# Side-chain changes in a nanobody against a Veillonella DUF3343 protein

The site on this DUF3343 domain-containing protein from Veillonella mixes oily side chains with charged ones, spread over helices and loops. A binder has to cover the nonpolar surface while leaving each nearby charge either a partner or access to water. The binder here is a nanobody (VHH). All structures and effects on binding come from computer prediction, and none has been measured.

Target sequence: MDTLIMFTSYYFATKAETLFKEKGLVMKLIPTPPQLHHACGLCILLKRVDLGRALGYMRDNGISHSGVYSYGGSAKDCVKLSADELFGESLRG

Starting nanobody: QVQLVESGGGVVQPGRSLRLSCAASGFTLRIFRMGWYRQAPGKQRELVASIFVIGGATNYADSVKGRFTISRDNSKNTMYLQMNSLKPEDTAVYYCATETLSEDLLKTEKHWGQGTQVTVSS

Predicted starting complex, target first:
Amino acid sequence: MDTLIMFTSYYFATKAETLFKEKGLVMKLIPTPPQLHHACGLCILLKRVDLGRALGYMRDNGISHSGVYSYGGSAKDCVKLSADELFGESLRG
Amino acid sequence: QVQLVESGGGVVQPGRSLRLSCAASGFTLRIFRMGWYRQAPGKQRELVASIFVIGGATNYADSVKGRFTISRDNSKNTMYLQMNSLKPEDTAVYYCATETLSEDLLKTEKHWGQGTQVTVSS
Repeated sequence: MDTLIMFTSYYFATKAETLFKEKGLVMKLIPTPPQLHHACGLCILLKRVDLGRALGYMRDNGISHSGVYSYGGSAKDCVKLSADELFGESLRG
Repeated sequence: QVQLVESGGGVVQPGRSLRLSCAASGFTLRIFRMGWYRQAPGKQRELVASIFVIGGATNYADSVKGRFTISRDNSKNTMYLQMNSLKPEDTAVYYCATETLSEDLLKTEKHWGQGTQVTVSS
């Protein structure tokens, strides 16, 4: 698992976890890494290939997030992602 | 901006097959989900099938599971709907749709094609 979804509240984080379990999406609800200074102390860790599904499910169910990050084998490797970084080359064929 | 052109609709007998195509052009960056919707007369537009650009996960309406297959080609600018074992209740205008994400991944925008008629009748 190499991708983090951040939330603005525990409400949205736990609602997302419940939704993802219902949809059979493999993920973990984990404490927010210390280097990511957010108001919410919970985030969701999942595989990059599942990110599209996760964002789609949240969108369809009115669940907000506050950003998506890459997550390395070290907690120091959290880098915020943009759409261009996720979709650019793969979308252009 | 994003232009969507559907093709492949027509009139067919029950039990036959059709393949719908949707070509996306213009600004195709950040398309994260593509899908087919349909609307029969007097009914609300309903999702038929969708596919995520990353990971390729698919979703189908219960009424079409096992009969319809959504796919994308290698260019990822064209998607298809293979419709097998067609029934009269599949008669509808079929719309291609795409969803794009904002750069920060927080907002989405939906784009629709003009629609293509599929009629299944004896």

Residues are numbered sequentially along each chain, without an antibody numbering scheme. Each variant is made from, and compared with, the parent, meaning the best design up to that point.

1. L105T changes a CDR3 leucine that lies against target Val68, Ser82, Ala83 and Leu86 and makes a backbone hydrogen bond to His65. The predicted effect is negative, and leucine stays. The variant cannot be placed reliably, but the shorter, more polar threonine probably fills this largely nonpolar pocket less well.

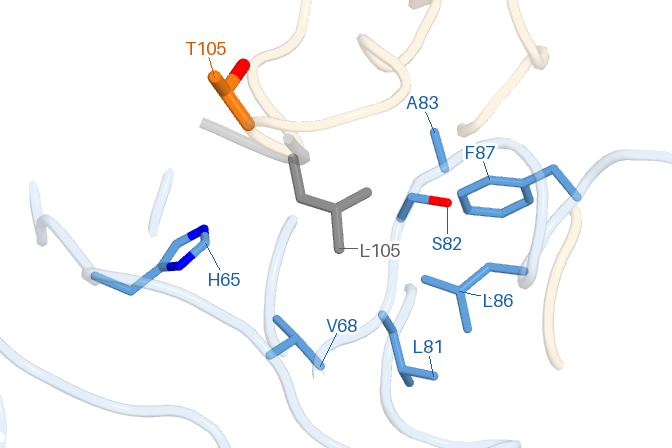
L105T laid onto the parent's pose, with the old side chain gray, the new one orange and target residues, including His65, Val68 and Leu86, blue. The close-ups each come from a single predicted structure, whose polar contacts are dashed; the discussion ignores those that don't recur across predictions.

2. T108P replaces a CDR3 threonine that touches and hydrogen-bonds to target Arg59. The mutation is predicted to be very damaging, and no dependable binding geometry emerges. Proline has neither a hydroxyl nor a backbone NH, so it may both break the bond and distort the loop.

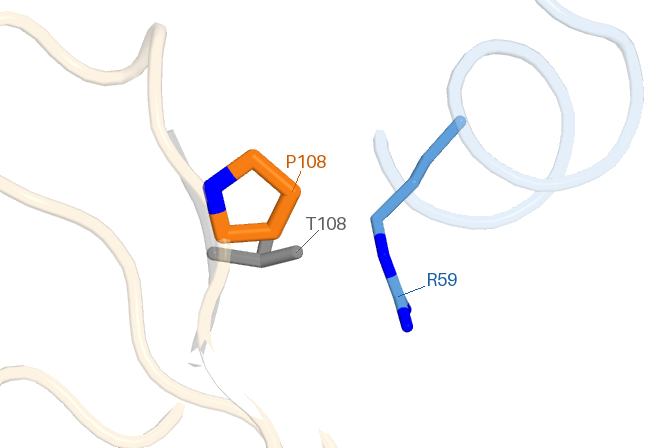
T108P beside target Arg59.

3. G55R puts arginine in place of a CDR2 glycine that only grazes target Val49. This variant is expected to be a much weaker binder. Its placement is uncertain; the loop may need glycine's flexibility, or the bulky cation may sit poorly near target Arg48.

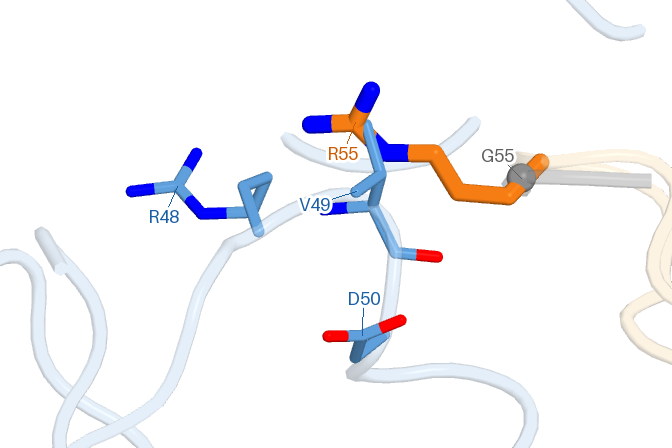
G55R laid onto the parent's pose, with target Arg48, Val49 and Asp50.

4. I54R alters the neighboring CDR2 isoleucine, which rests on target Val49, Leu86 and Phe87. The predicted effect is strongly negative. There is no trustworthy model of the complex, though burying a charge among these hydrocarbon side chains would plausibly be costly.

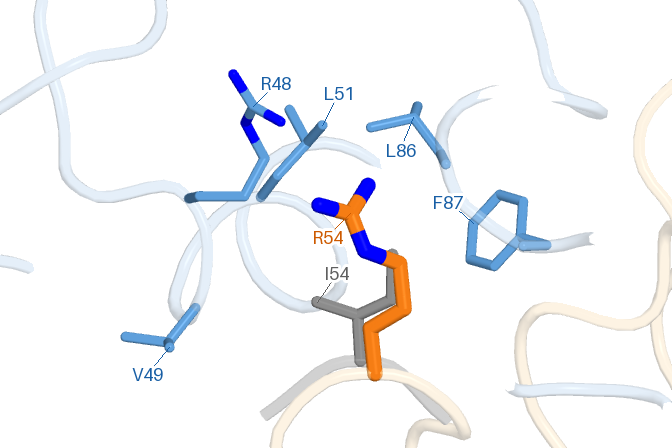
I54R laid onto the parent's pose, near target Val49, Leu51, Leu86 and Phe87.

5. E103T exchanges a CDR3 glutamate that hydrogen-bonds to target Ser82, pairs backbone to backbone with Ala83 and lies against the similarly charged Asp84. The change is predicted to be tolerated, and the parent is kept. Threonine retains only the backbone bond, so relief from repulsion may offset the lost contacts.

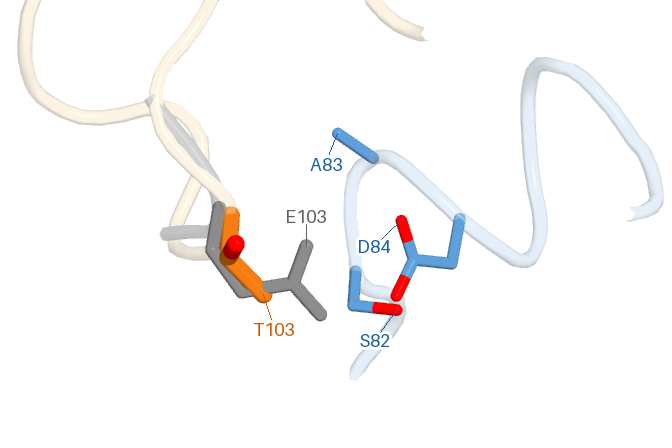
E103T with target Ser82, Ala83 and Asp84.

6. I31M swaps a CDR1 isoleucine that brushes target Phe87. Predicted binding is about the same, and the mutation is not adopted. Methionine makes an equally faint contact, which suggests that neither side chain contributes much.

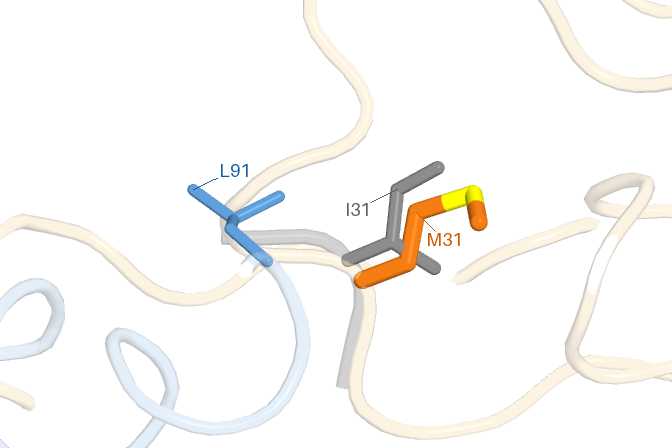
I31M with target Leu91.

7. F52Y adds a hydroxyl to a CDR2 ring lying over Gly52, Arg53 and Gly56 of a target helix. The variant is expected to be a stronger binder and becomes the parent. Tyrosine covers the same residues, where the glycines leave room for a flat ring. The contacts do not explain the gain, although a hydroxyl may suit the polar surroundings.

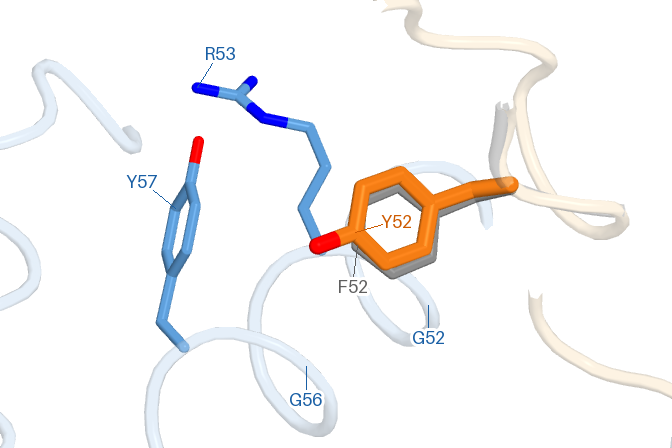
F52Y with target Gly52, Arg53, Gly56 and Tyr57.

8. E99K reverses the charge of a CDR3 glutamate that has no consistent contact with the target. This is predicted to be highly damaging, and the binding geometry becomes uncertain. Lysine might be repelled by target Arg59 or might unsettle the nanobody's own loop, but no direct contact accounts for the loss.

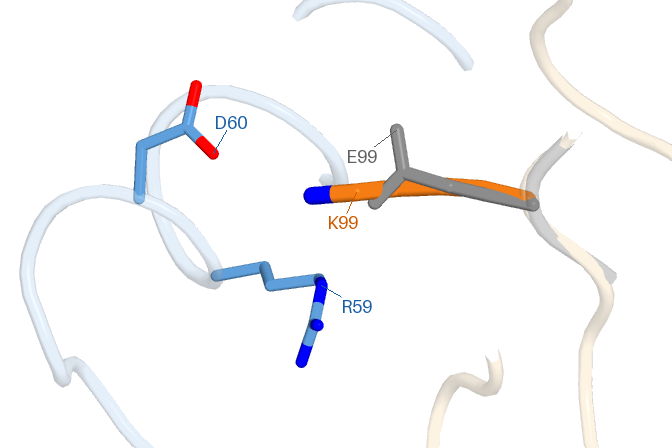
E99K laid onto the parent's pose, with target Arg59 and Asp60.

9. L29Y enlarges a CDR1 leucine that touches target Ser90. The predicted effect is neutral, so leucine remains. Tyrosine finds no lasting partner on the target, implying that the serine contact is worth little.

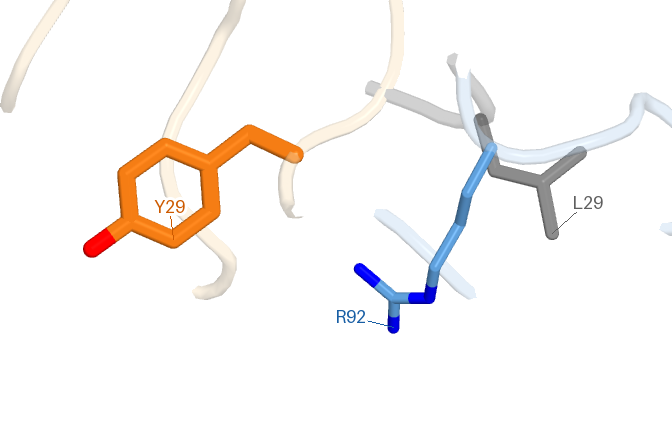
L29Y with target Arg92, the parent laid onto the variant's pose.

10. L101M replaces a CDR3 leucine that sits against target Phe87. The mutation is predicted to be advantageous and joins Tyr52 in the parent. Methionine still meets Phe87, while other nanobody residues adjust: Phe32 reaches target Gly52, Leu105 reaches Phe87, and Ile54 trades Val49 for Leu51. The flexible, unbranched chain may let the whole hydrophobic cluster settle more snugly.

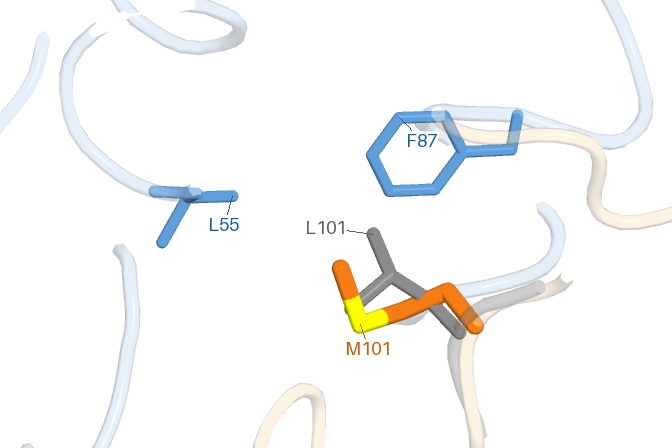
L101M with target Leu55 and Phe87.

11. S102G removes a CDR3 side chain at a position that just skims target Ala83. The predicted effect is positive, and Gly102 is carried forward. Its own contact remains marginal, but nanobody Arg30 now leans on target Phe87. Glycine may allow a backbone turn that serine makes less comfortably.

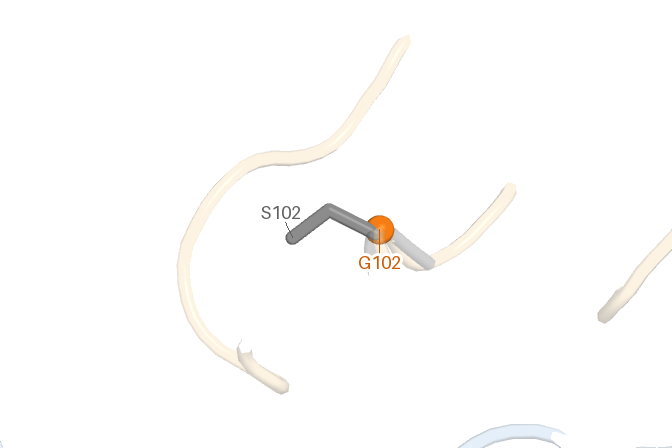
S102G, with no target residue close enough to be drawn.

12. L105Y substitutes tyrosine for the leucine that now contacts target Val68, Ala83, Leu86 and Phe87 and bonds through its backbone to His65. A much weaker binder is expected. Tyrosine reaches target Leu55 and hydrogen-bonds to the backbone of Leu81 and Ala83, but gives up the His65 bond and the Phe87 contact. Nanobody Thr28 gains target Ser90, while Leu106 leaves Ser64 and His65, suggesting that the large ring displaces its stretch of CDR3.

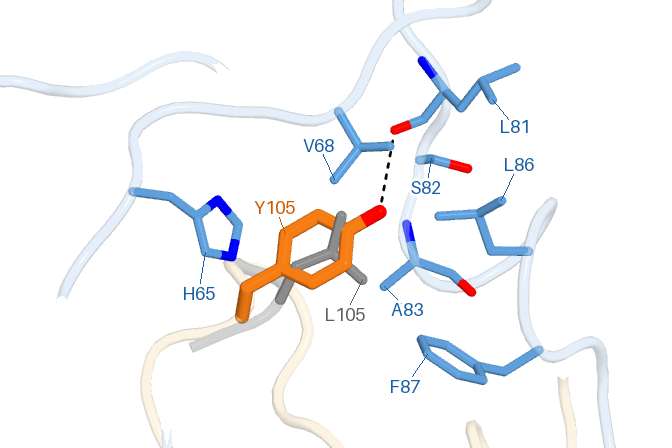
L105Y among target His65, Val68, Leu81, Ala83 and Leu86.

13. R30P replaces a CDR1 arginine that lies along target Ala83 and Phe87 and forms a salt bridge with Asp84. The change is predicted to be severely damaging. Proline keeps both nonpolar contacts but loses the bridge. Elsewhere, nanobody Glu99 pairs with target Arg59, and nanobody Arg33 comes close to that same positive charge. The missing bridge is a likely cause, perhaps compounded by a stiffer backbone.

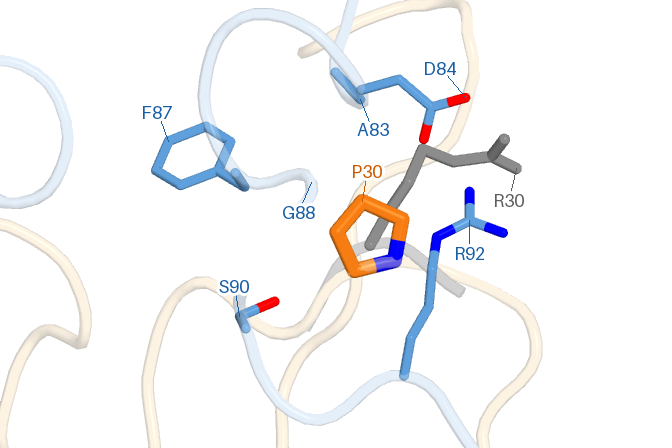
R30P near target Ala83, Asp84 and Phe87.

14. L105G strips away the side chain that fits among target Val68, Ala83, Leu86 and Phe87. The predicted effect is sharply negative, with no reliable bound arrangement. Glycine presumably leaves the pocket empty and loosens the loop.

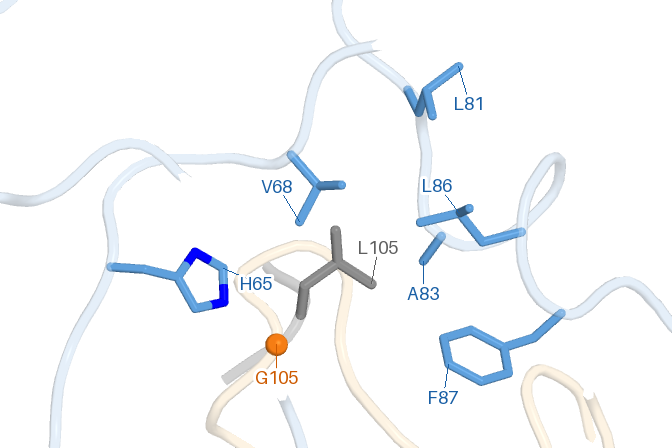
L105G laid onto the parent's pose, with target Val68, Ala83, Leu86 and Phe87.

15. L105F offers the same pocket, lined by target Val68, Ala83, Leu86 and Phe87, a phenyl ring in place of leucine. This variant is expected to be a far weaker binder. Phenylalanine keeps leucine's contacts and adds packing against target Leu55, His65 and Ser82, while nanobody Leu106 loses target Ser64. The contacts alone hardly explain so large a drop; the rigid ring may simply match the pocket's shape poorly.

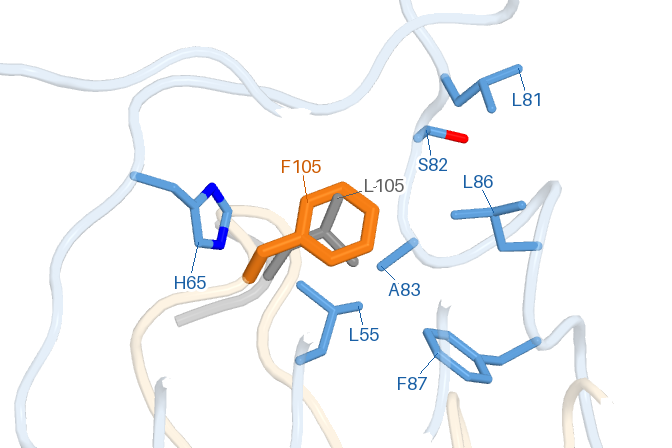
L105F among target Leu55, His65, Ala83, Leu86 and Phe87.

16. M101L returns leucine to the position where methionine rests on target Phe87, this time with Gly102 next to it. The reversal is predicted to be very damaging, and methionine stays. Leucine still touches Phe87, so the difference probably lies in finer details of fit. The predictions prefer methionine whether serine or glycine follows it.

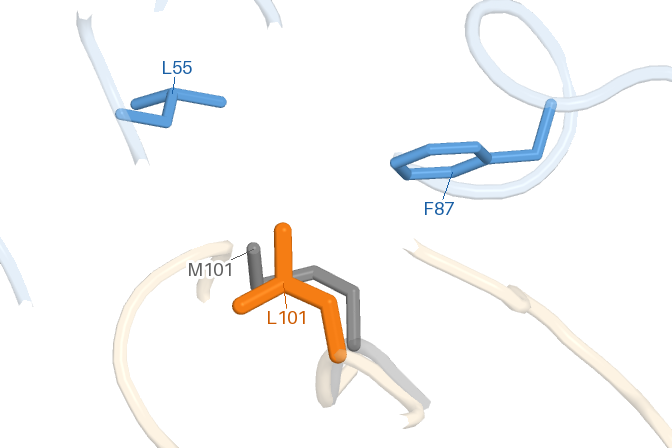
M101L with target Leu55 and Phe87.

17. T28I changes a CDR1 threonine in glancing contact with target Glu89 and Ser90. It is predicted to be tolerated without clear benefit, and the parent stands. Isoleucine meets target Leu91 and pairs with it through a backbone hydrogen bond. That segment lies near the end of the target chain and may be too mobile to reward extra contact.

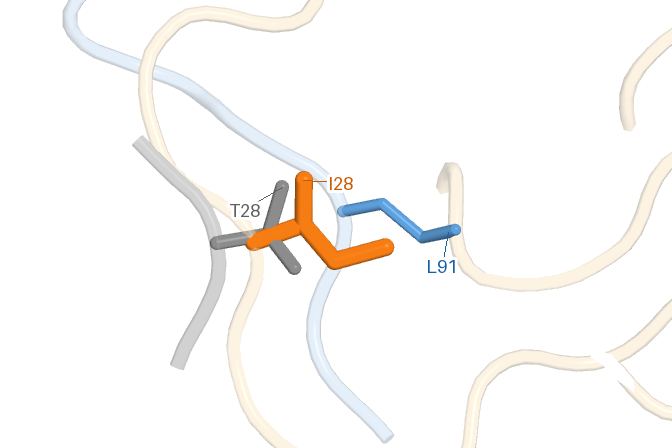
T28I with target Leu91.

18. L105H places histidine where leucine contacts target Val68, Ala83, Leu86 and Phe87. The predicted effect is strongly negative. Histidine keeps the backbone bond to target His65 and adds bonds to the backbone of Leu81 and Ala83, yet loses Val68 and Phe87; nanobody Arg30 also parts from Phe87. The new polar bonds apparently cannot repay the loss of leucine's nonpolar fit.

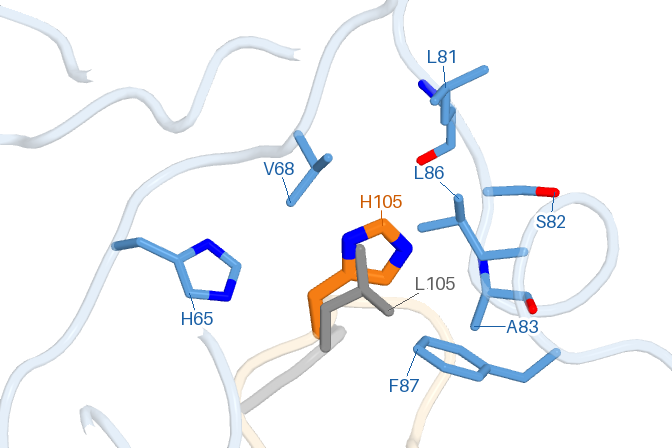
L105H among target His65, Val68, Leu81, Ala83 and Phe87.

The best design overall is F52Y+L101M+S102G, which is expected to be a much stronger binder than the starting nanobody and has a confidently modelled interface.

Final sequence: QVQLVESGGGVVQPGRSLRLSCAASGFTLRIFRMGWYRQAPGKQRELVASIYVIGGATNYADSVKGRFTISRDNSKNTMYLQMNSLKPEDTAVYYCATETMGEDLLKTEKHWGQGTQVTVSS

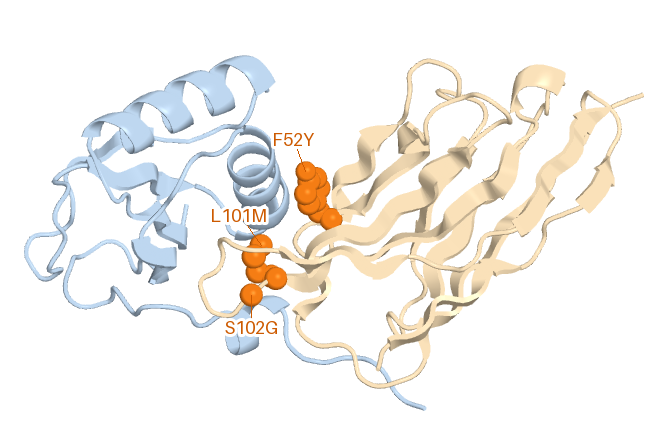
The whole final complex, with the target pale blue, the nanobody pale orange and the side chains that differ from the start as orange spheres.

The predictions favor a binder that gathers nonpolar side chains around target Phe87, using Phe32, Ile54, Met101 and Leu105. Shape appears to matter as much as oiliness: methionine outperforms leucine at position 101, whereas leucine at 105 outperforms every smaller, polar or aromatic replacement tried. Nanobody Tyr52 is preferred to phenylalanine over the target's glycine-bearing helix, and glycine is favored at loop positions 55 and 102.

Around this core, the favored design pairs nanobody Arg30 with target Asp84, Arg33 with target Asp60, and Thr108 with target Arg59. The mutations tried at nanobody positions 28, 29, 31 and 103 make little predicted difference. The predictions argue against positive charge at 54, 55 or 99, against proline at 30 or 108, and against trading the fit of Leu105 for extra contacts or hydrogen bonds.